User: How does a small helical binder cover a site that mixes aromatic rings, which need nonpolar company, with charged and polar groups, which need partners or water? The target is a bacterial putative phage-associated protein, and the binder has 79 residues.

Target: MNSLKAVDIAKYITEELGSMTAMKLQKLVYYSQAWSLVWDDCKLFDDPIEAWANGPVVRELYNLHKGSYIVSSDTFSDGDISKLSENQKDTVDTVLNAYKDKTPQWLSDQTHAERPWIEAREGLCETERGERIISLETMAEYYGSL

Starting binder: RRRETLREAVREAAERGEPRVFSDSELRRLGRRAAETGDYDDLQRYFMALGAVAEQTGSEEARELLAEAFAELRRRHAN

Modelled complex:
Amino acid sequence: MNSLKAVDIAKYITEELGSMTAMKLQKLVYYSQAWSLVWDDCKLFDDPIEAWANGPVVRELYNLHKGSYIVSSDTFSDGDISKLSENQKDTVDTVLNAYKDKTPQWLSDQTHAERPWIEAREGLCETERGERIISLETMAEYYGSL
Amino acid sequence: RRRETLREAVREAAERGEPRVFSDSELRRLGRRAAETGDYDDLQRYFMALGAVAEQTGSEEARELLAEAFAELRRRHAN
Repeated sequence: MNSLKAVDIAKYITEELGSMTAMKLQKLVYYSQAWSLVWDDCKLFDDPIEAWANGPVVRELYNLHKGSYIVSSDTFSDGDISKLSENQKDTVDTVLNAYKDKTPQWLSDQTHAERPWIEAREGLCETERGERIISLETMAEYYGSL
Repeated sequence: RRRETLREAVREAAERGEPRVFSDSELRRLGRRAAETGDYDDLQRYFMALGAVAEQTGSEEARELLAEAFAELRRRHAN
């Protein structure tokens, strides 16, 4: 199995759903990682996820889309979707079907209520800038308990 | 069975919460904060609120505000 990067997942998502806000893309990537940990017992991609004020963010993706409100597969042209296995695509598709109709605000609010983001924000005010890495172990535990 | 649990969990979360609604005064507060600080988090908060309003109402006015906010973001990132 090839090691995946978040850009590979982002390219896949934008090819499947078309253009969307960068904020929504980031949340869909986050949940894809979360449910891969639960259903497949392994991380989907290697890039770390940070706990920013408005929810989880993959900084490596942010560096590709900063300054842009809308993203598309062209934003993530460095991604290689051929690296995803059929099982990994099925995992991502399942996540997309559950969340794709939710607004970025709804997704942000949801992550603020969930333990992985909350723990990485310990000691910070809700609007305070922060960039601590979200624990994959906590993600597996929390989402696996749902 | 596990994947069906995701659909149920998301549906239950959506049923517990009402869709977020932003008043004109809340949008103005968010926009002023974003303009005052220029901070990415404050801009993102404002963009999310505008996007929610635009999606819920189909408002051309909200789309125009998004365009203005986006132009301002580009100017700040160019400096």

Model: It divides the work. Binder helix 1 lies against target W35, W39, Y99 and W106, with acidic D40 nearby. Helix 3 covers target M23 and N54, and helix 4 meets target G67, S68 and Y69. All structures and effects on binding here are computed estimates, untested by experiment.

User: What does L6->R do in binder helix 1?

Model: It comes out far ahead in the prediction. Leucine rests against target W35, W39, A98 and Y99, whereas arginine keeps only W39 and adds a salt bridge to D40. Its hydrocarbon stem and charged tip plausibly suit a ring beside an acid.

The pose also shifts, so the salt bridge may be only part of the gain. Binder V10 picks up target W35 and W39, and binder A13 gains a backbone hydrogen bond with target Q110. Packing is lost between binder R3 and target W39, and between binder Q44 and target N54. This design becomes the parent sequence, the basis for further swaps and comparisons.

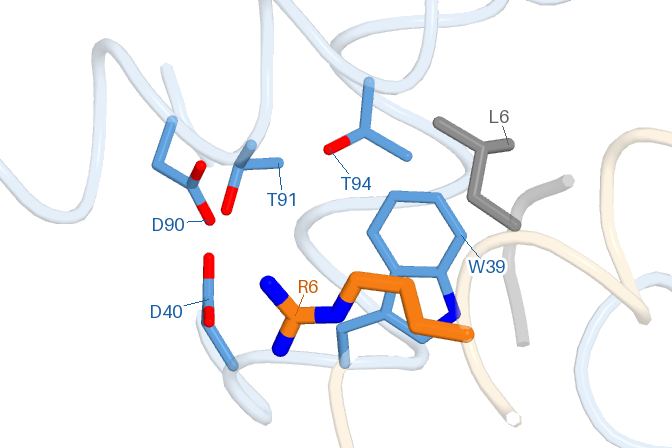
L6->R near target W39 and D40, with the old binder overlaid on the new pose, the old side chain gray, the new one orange and target residues blue. In every panel, a dashed line is a polar contact in that particular model; the text follows the consensus of the predictions, so the two can differ.

User: And R16->E, farther along that helix?

Model: The swap is predicted to be deleterious, so R16 stays. Arginine only grazes target L146, while glutamate forms a salt bridge with target K102. That looks favorable, and the contacts do not explain the setback.

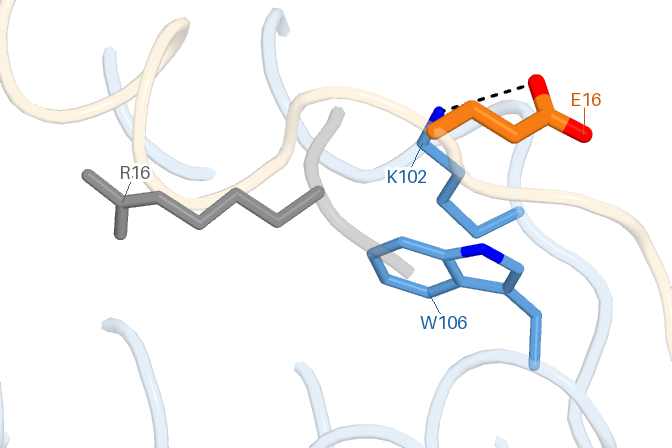
R16->E beside target K102 and W106, with the old binder overlaid on the new pose.

User: How does R45->T fare in helix 3?

Model: It falls far behind in the prediction and is dropped. Arginine hydrogen-bonds to target N54 and leans on T127; with threonine, the binder cannot be placed reliably. The short, branched side chain probably cannot reach those target loops.

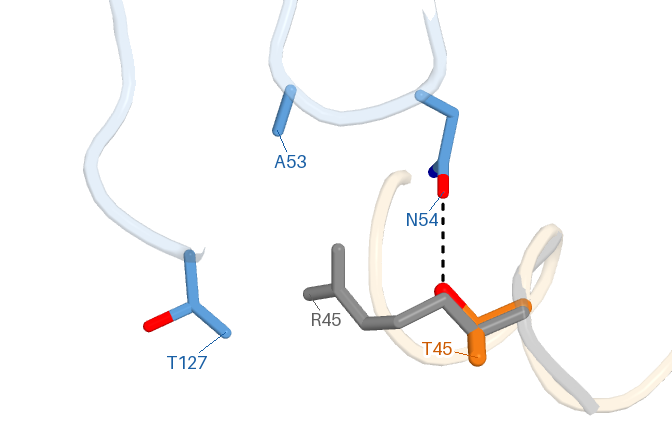
R45->T with target A53, N54 and T127.

User: What about A9->Q in helix 1?

Model: This design comes out ahead in the prediction. Alanine has no consistent partner, but glutamine lies against target W35 and hydrogen-bonds to W39. Its extra length and polar amide seem to suit tryptophans, which offer both a flat face and a ring NH. Q9 joins the parent sequence.

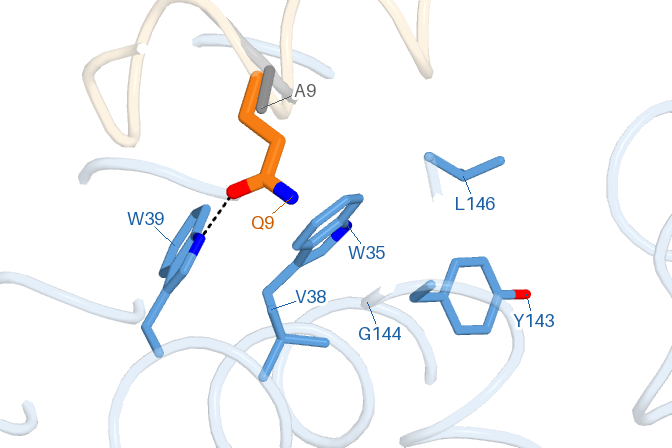
A9->Q among target W35, V38, W39 and L146.

User: What happens with E4->R, in the loop before helix 1?

Model: The charge reversal is predicted to be beneficial, and it is carried forward. Glutamate makes no lasting contact, while arginine hydrogen-bonds to the backbone of target L146. Arginine can donate to a backbone oxygen, which a carboxylate cannot, and that may account for the gain.

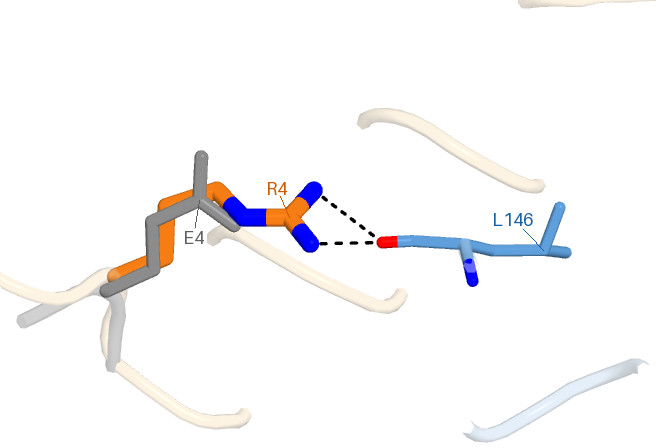
E4->R beside target L146.

User: And A14->F in helix 1?

Model: That is predicted to be strongly deleterious. In the parent sequence, alanine nestles against target A98 and Y99 and makes a backbone hydrogen bond with K102. Phenylalanine leaves the binding arrangement uncertain, perhaps because a ring cannot fit where the helix approaches so closely. A14 remains.

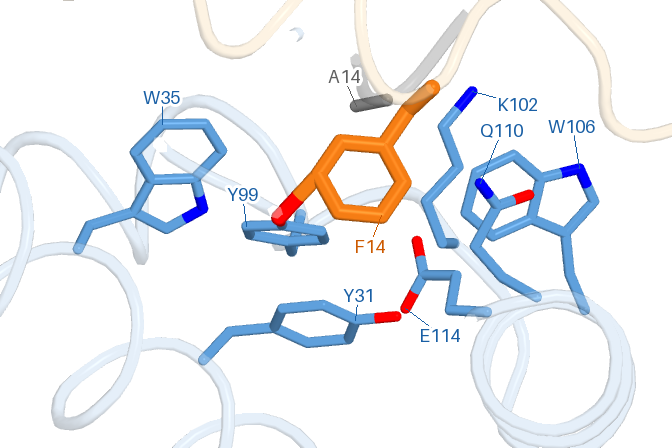
A14->F with target W35, Y99, K102 and W106.

User: What does V10->L do, one turn earlier?

Model: It comes out far behind in the prediction, so valine stays. Valine touches target W35, W39, A98 and Y99. Leucine keeps these and adds T94, but binder A14 loses its contact with target A98. The longer side chain may prop the helix away from the surface.

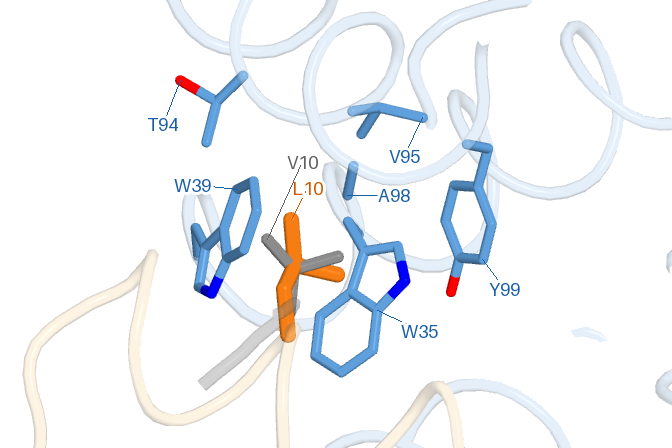
V10->L among target W35, W39, T94, A98 and Y99.

User: How about R20->E, in the loop after helix 1?

Model: The prediction puts it far behind. Arginine forms a salt bridge with target D109, and the glutamate design has no dependable pose. Setting one acid opposite another likely turns attraction into repulsion. The parent sequence keeps R20.

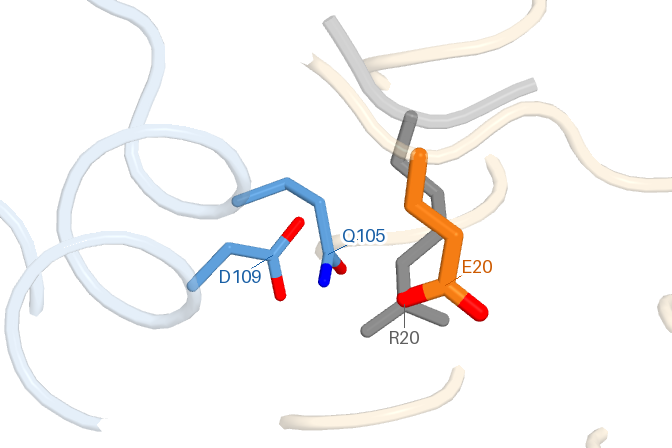
R20->E near target Q105 and D109.

User: What comes of Y40->K in helix 3?

Model: It is predicted to be neutral and is not adopted. Tyrosine rests on target Y62. Lysine contacts both Y62 and W52, but brings its positive charge near target R129. The added packing and the repulsion may roughly cancel.

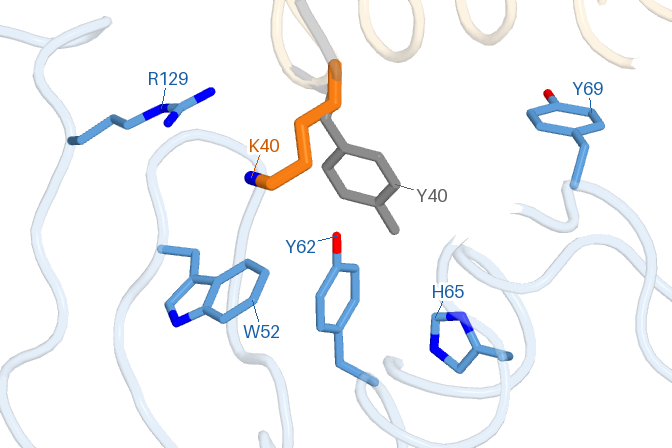
Y40->K with target W52, Y62 and R129.

User: And V10->M, back in helix 1?

Model: Methionine is predicted to be strongly deleterious. Like leucine, it retains valine's partners, reaches target T94 and separates binder A14 from target A98. Binder A13 also loses target W35 and its backbone hydrogen bond with Q110, although binder G17 gains one with target W106. Even flexible extra bulk appears to unseat the neighbors, so V10 stays.

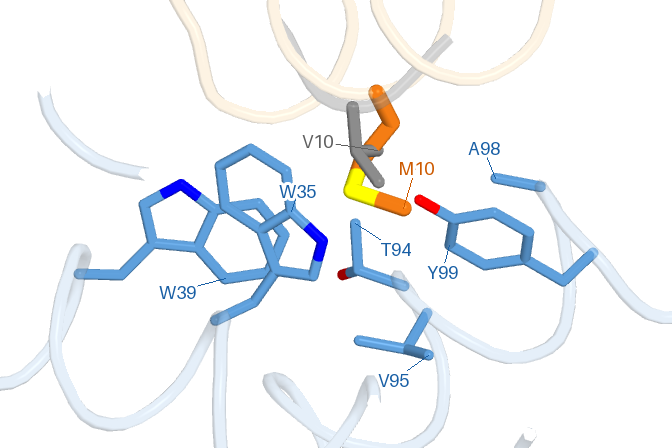
V10->M among target W35, W39, T94, A98 and Y99.

User: What does P19->L do in the loop after that helix?

Model: It lands far behind in the prediction and is set aside. Proline merely brushes target W106, yet with leucine no trustworthy pose emerges. So light a contact does not explain this, though proline's rigidity might shape the loop that presents binder R20.

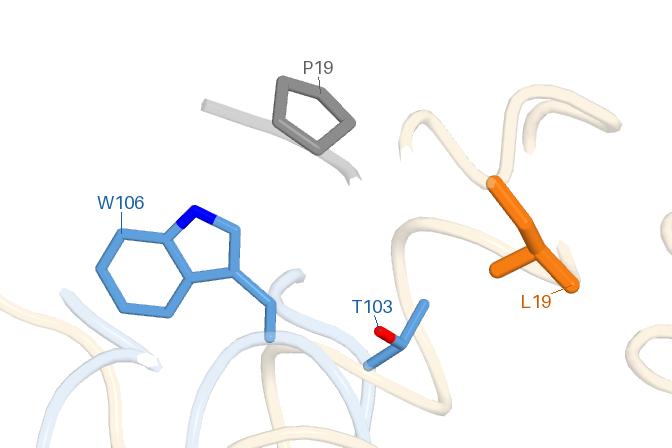
P19->L near target T103 and W106, with the variant overlaid on the earlier design's pose.

User: How does F47->M fare in helix 3?

Model: It comes out ahead in the prediction and enters the parent sequence. Both side chains lie against target Y69, but with methionine, binder H77 gains a backbone-to-backbone hydrogen bond with target G67. A pliable chain in place of a rigid ring may let neighboring helix 4 settle against that target loop.

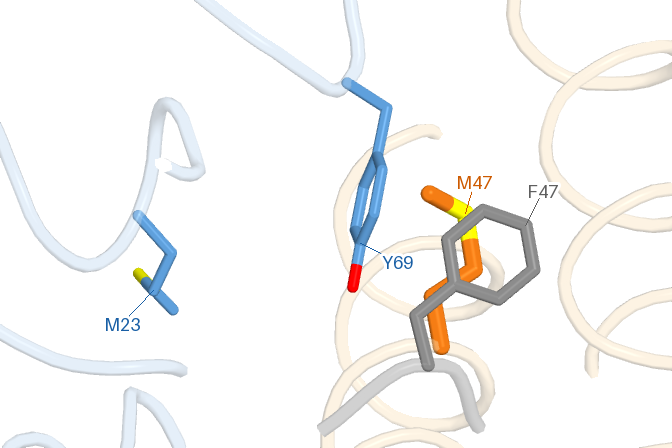
F47->M beside target M23 and Y69.

User: What about N79->Q, at the binder's C terminus?

Model: The two designs come out about level in the prediction, and N79 stays. Asparagine hydrogen-bonds to target K66, while glutamine finds no regular partner, and the bond between binder H77 and target G67 disappears. These bonds near the chain end apparently contribute little, which also cautions against crediting the H77 bond for the gain from M47.

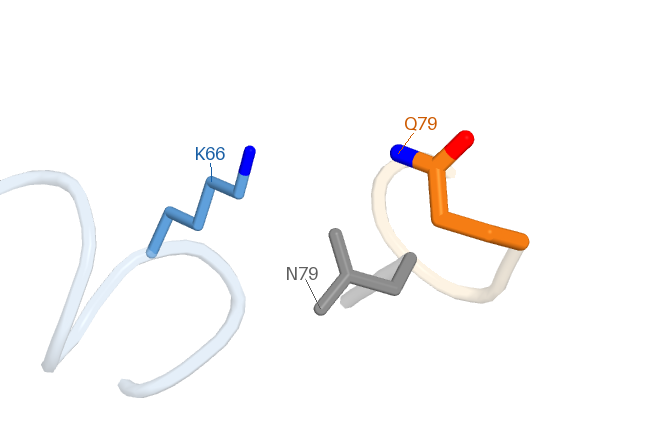
N79->Q with target K66.

User: And R11->F in helix 1?

Model: This swap is predicted to be neutral. Arginine hardly reaches target A98, whereas phenylalanine lies on N97 and A98, and the bond from binder H77 to target G67 is again lost. The added contact may be too peripheral to matter. R11 is retained.

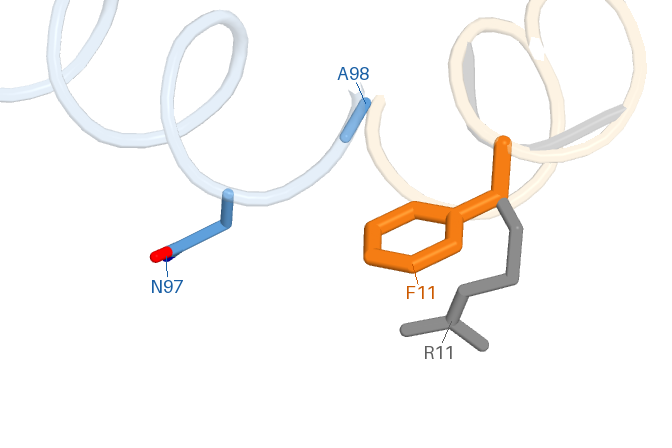
R11->F beside target N97 and A98.

User: What happens with V10->W?

Model: Tryptophan comes out far behind in the prediction. Valine's fit among target W35, W39, A98 and Y99 gives way to an uncertain placement of the binder. Together with leucine and methionine, this suggests a nonpolar pocket with little room beyond valine, which stays.

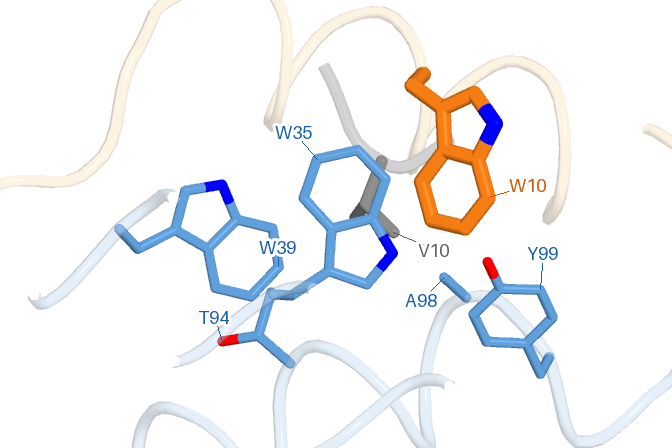
V10->W among target W35, W39, A98 and Y99.

User: What does F70->A do in helix 4?

Model: It is predicted to be beneficial, and A70 joins the parent sequence. Phenylalanine touches target S68 and Y69, while alanine touches only Y69. The contacts alone do not explain the gain, but less bulk may let the helix sit more comfortably against this loop.

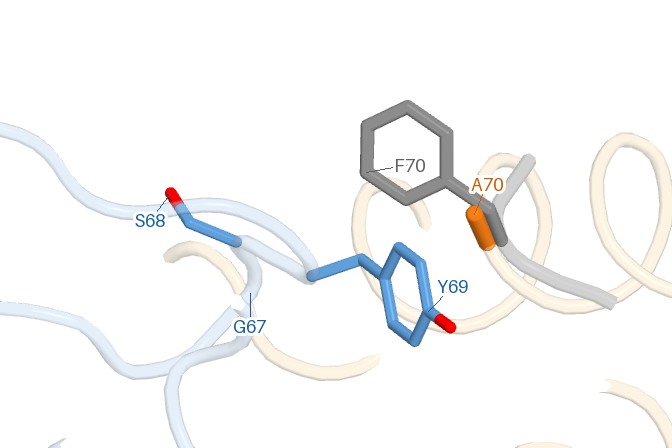
F70->A with target G67, S68 and Y69.

User: How about A13->H in helix 1?

Model: The prediction is about even, so A13 remains. Alanine touches target W35 and makes a backbone hydrogen bond with Q110. Histidine contacts target Y31, W35, Y99 and L146 and hydrogen-bonds to Y99 and E114, while binder R16 gains a backbone hydrogen bond with target W106. Losing the Q110 bond and stripping water from a polar ring may offset those additions.

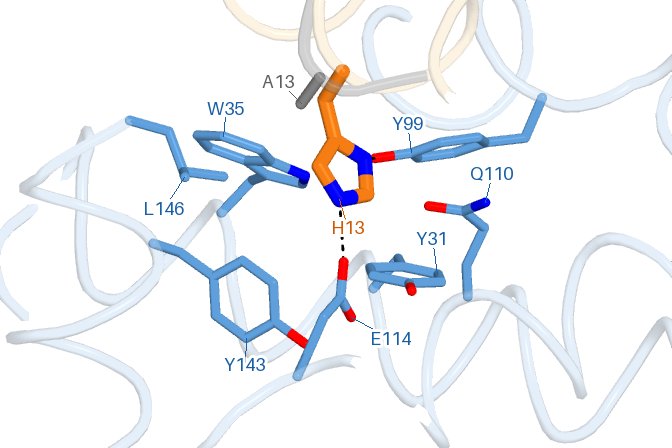
A13->H among target Y31, W35, Y99, E114 and L146.

User: Which design ranks highest overall?

Model: The one carrying E4->R + L6->R + A9->Q + F47->M + F70->A. It comes out far ahead of the start in the prediction, with a confidently modeled interface.

Its sequence: RRRRTRREQVREAAERGEPRVFSDSELRRLGRRAAETGDYDDLQRYMMALGAVAEQTGSEEARELLAEAAAELRRRHAN

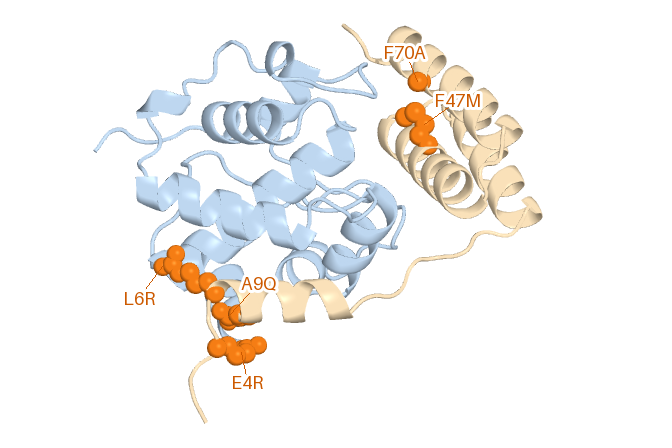
The whole final complex, with the target pale blue, the binder pale orange and side chains that differ from the start as orange spheres.

User: So what does this target want from a binder?

Model: Along helix 1, the predictions favor small nonpolar residues at the center and long polar ones at the edge. Binder V10 and A14 fit closely against target A98 and Y99. Binder R6 and Q9 combine contact on the target's tryptophans with polar bonds to D40 and W39, and binder R4 reaches the backbone of target L146.

Elsewhere, they favor arginine at binder position 20, facing target D109, and at 45, facing target N54, with proline kept at 19. Binder M48 spans target M23, N54, P104, Q105 and S108, though no swap tests it. Around target Y69, methionine at binder position 47 and alanine at 70 are preferred to phenylalanine.

The predictions argue against enlarging binder positions 10 or 14, putting glutamate at 16 or 20, or shortening 45 to threonine. Extra contacts at binder positions 11, 13 and 40 bring no clear predicted gain, so suitable size and charge appear to matter more than simply touching more of the target.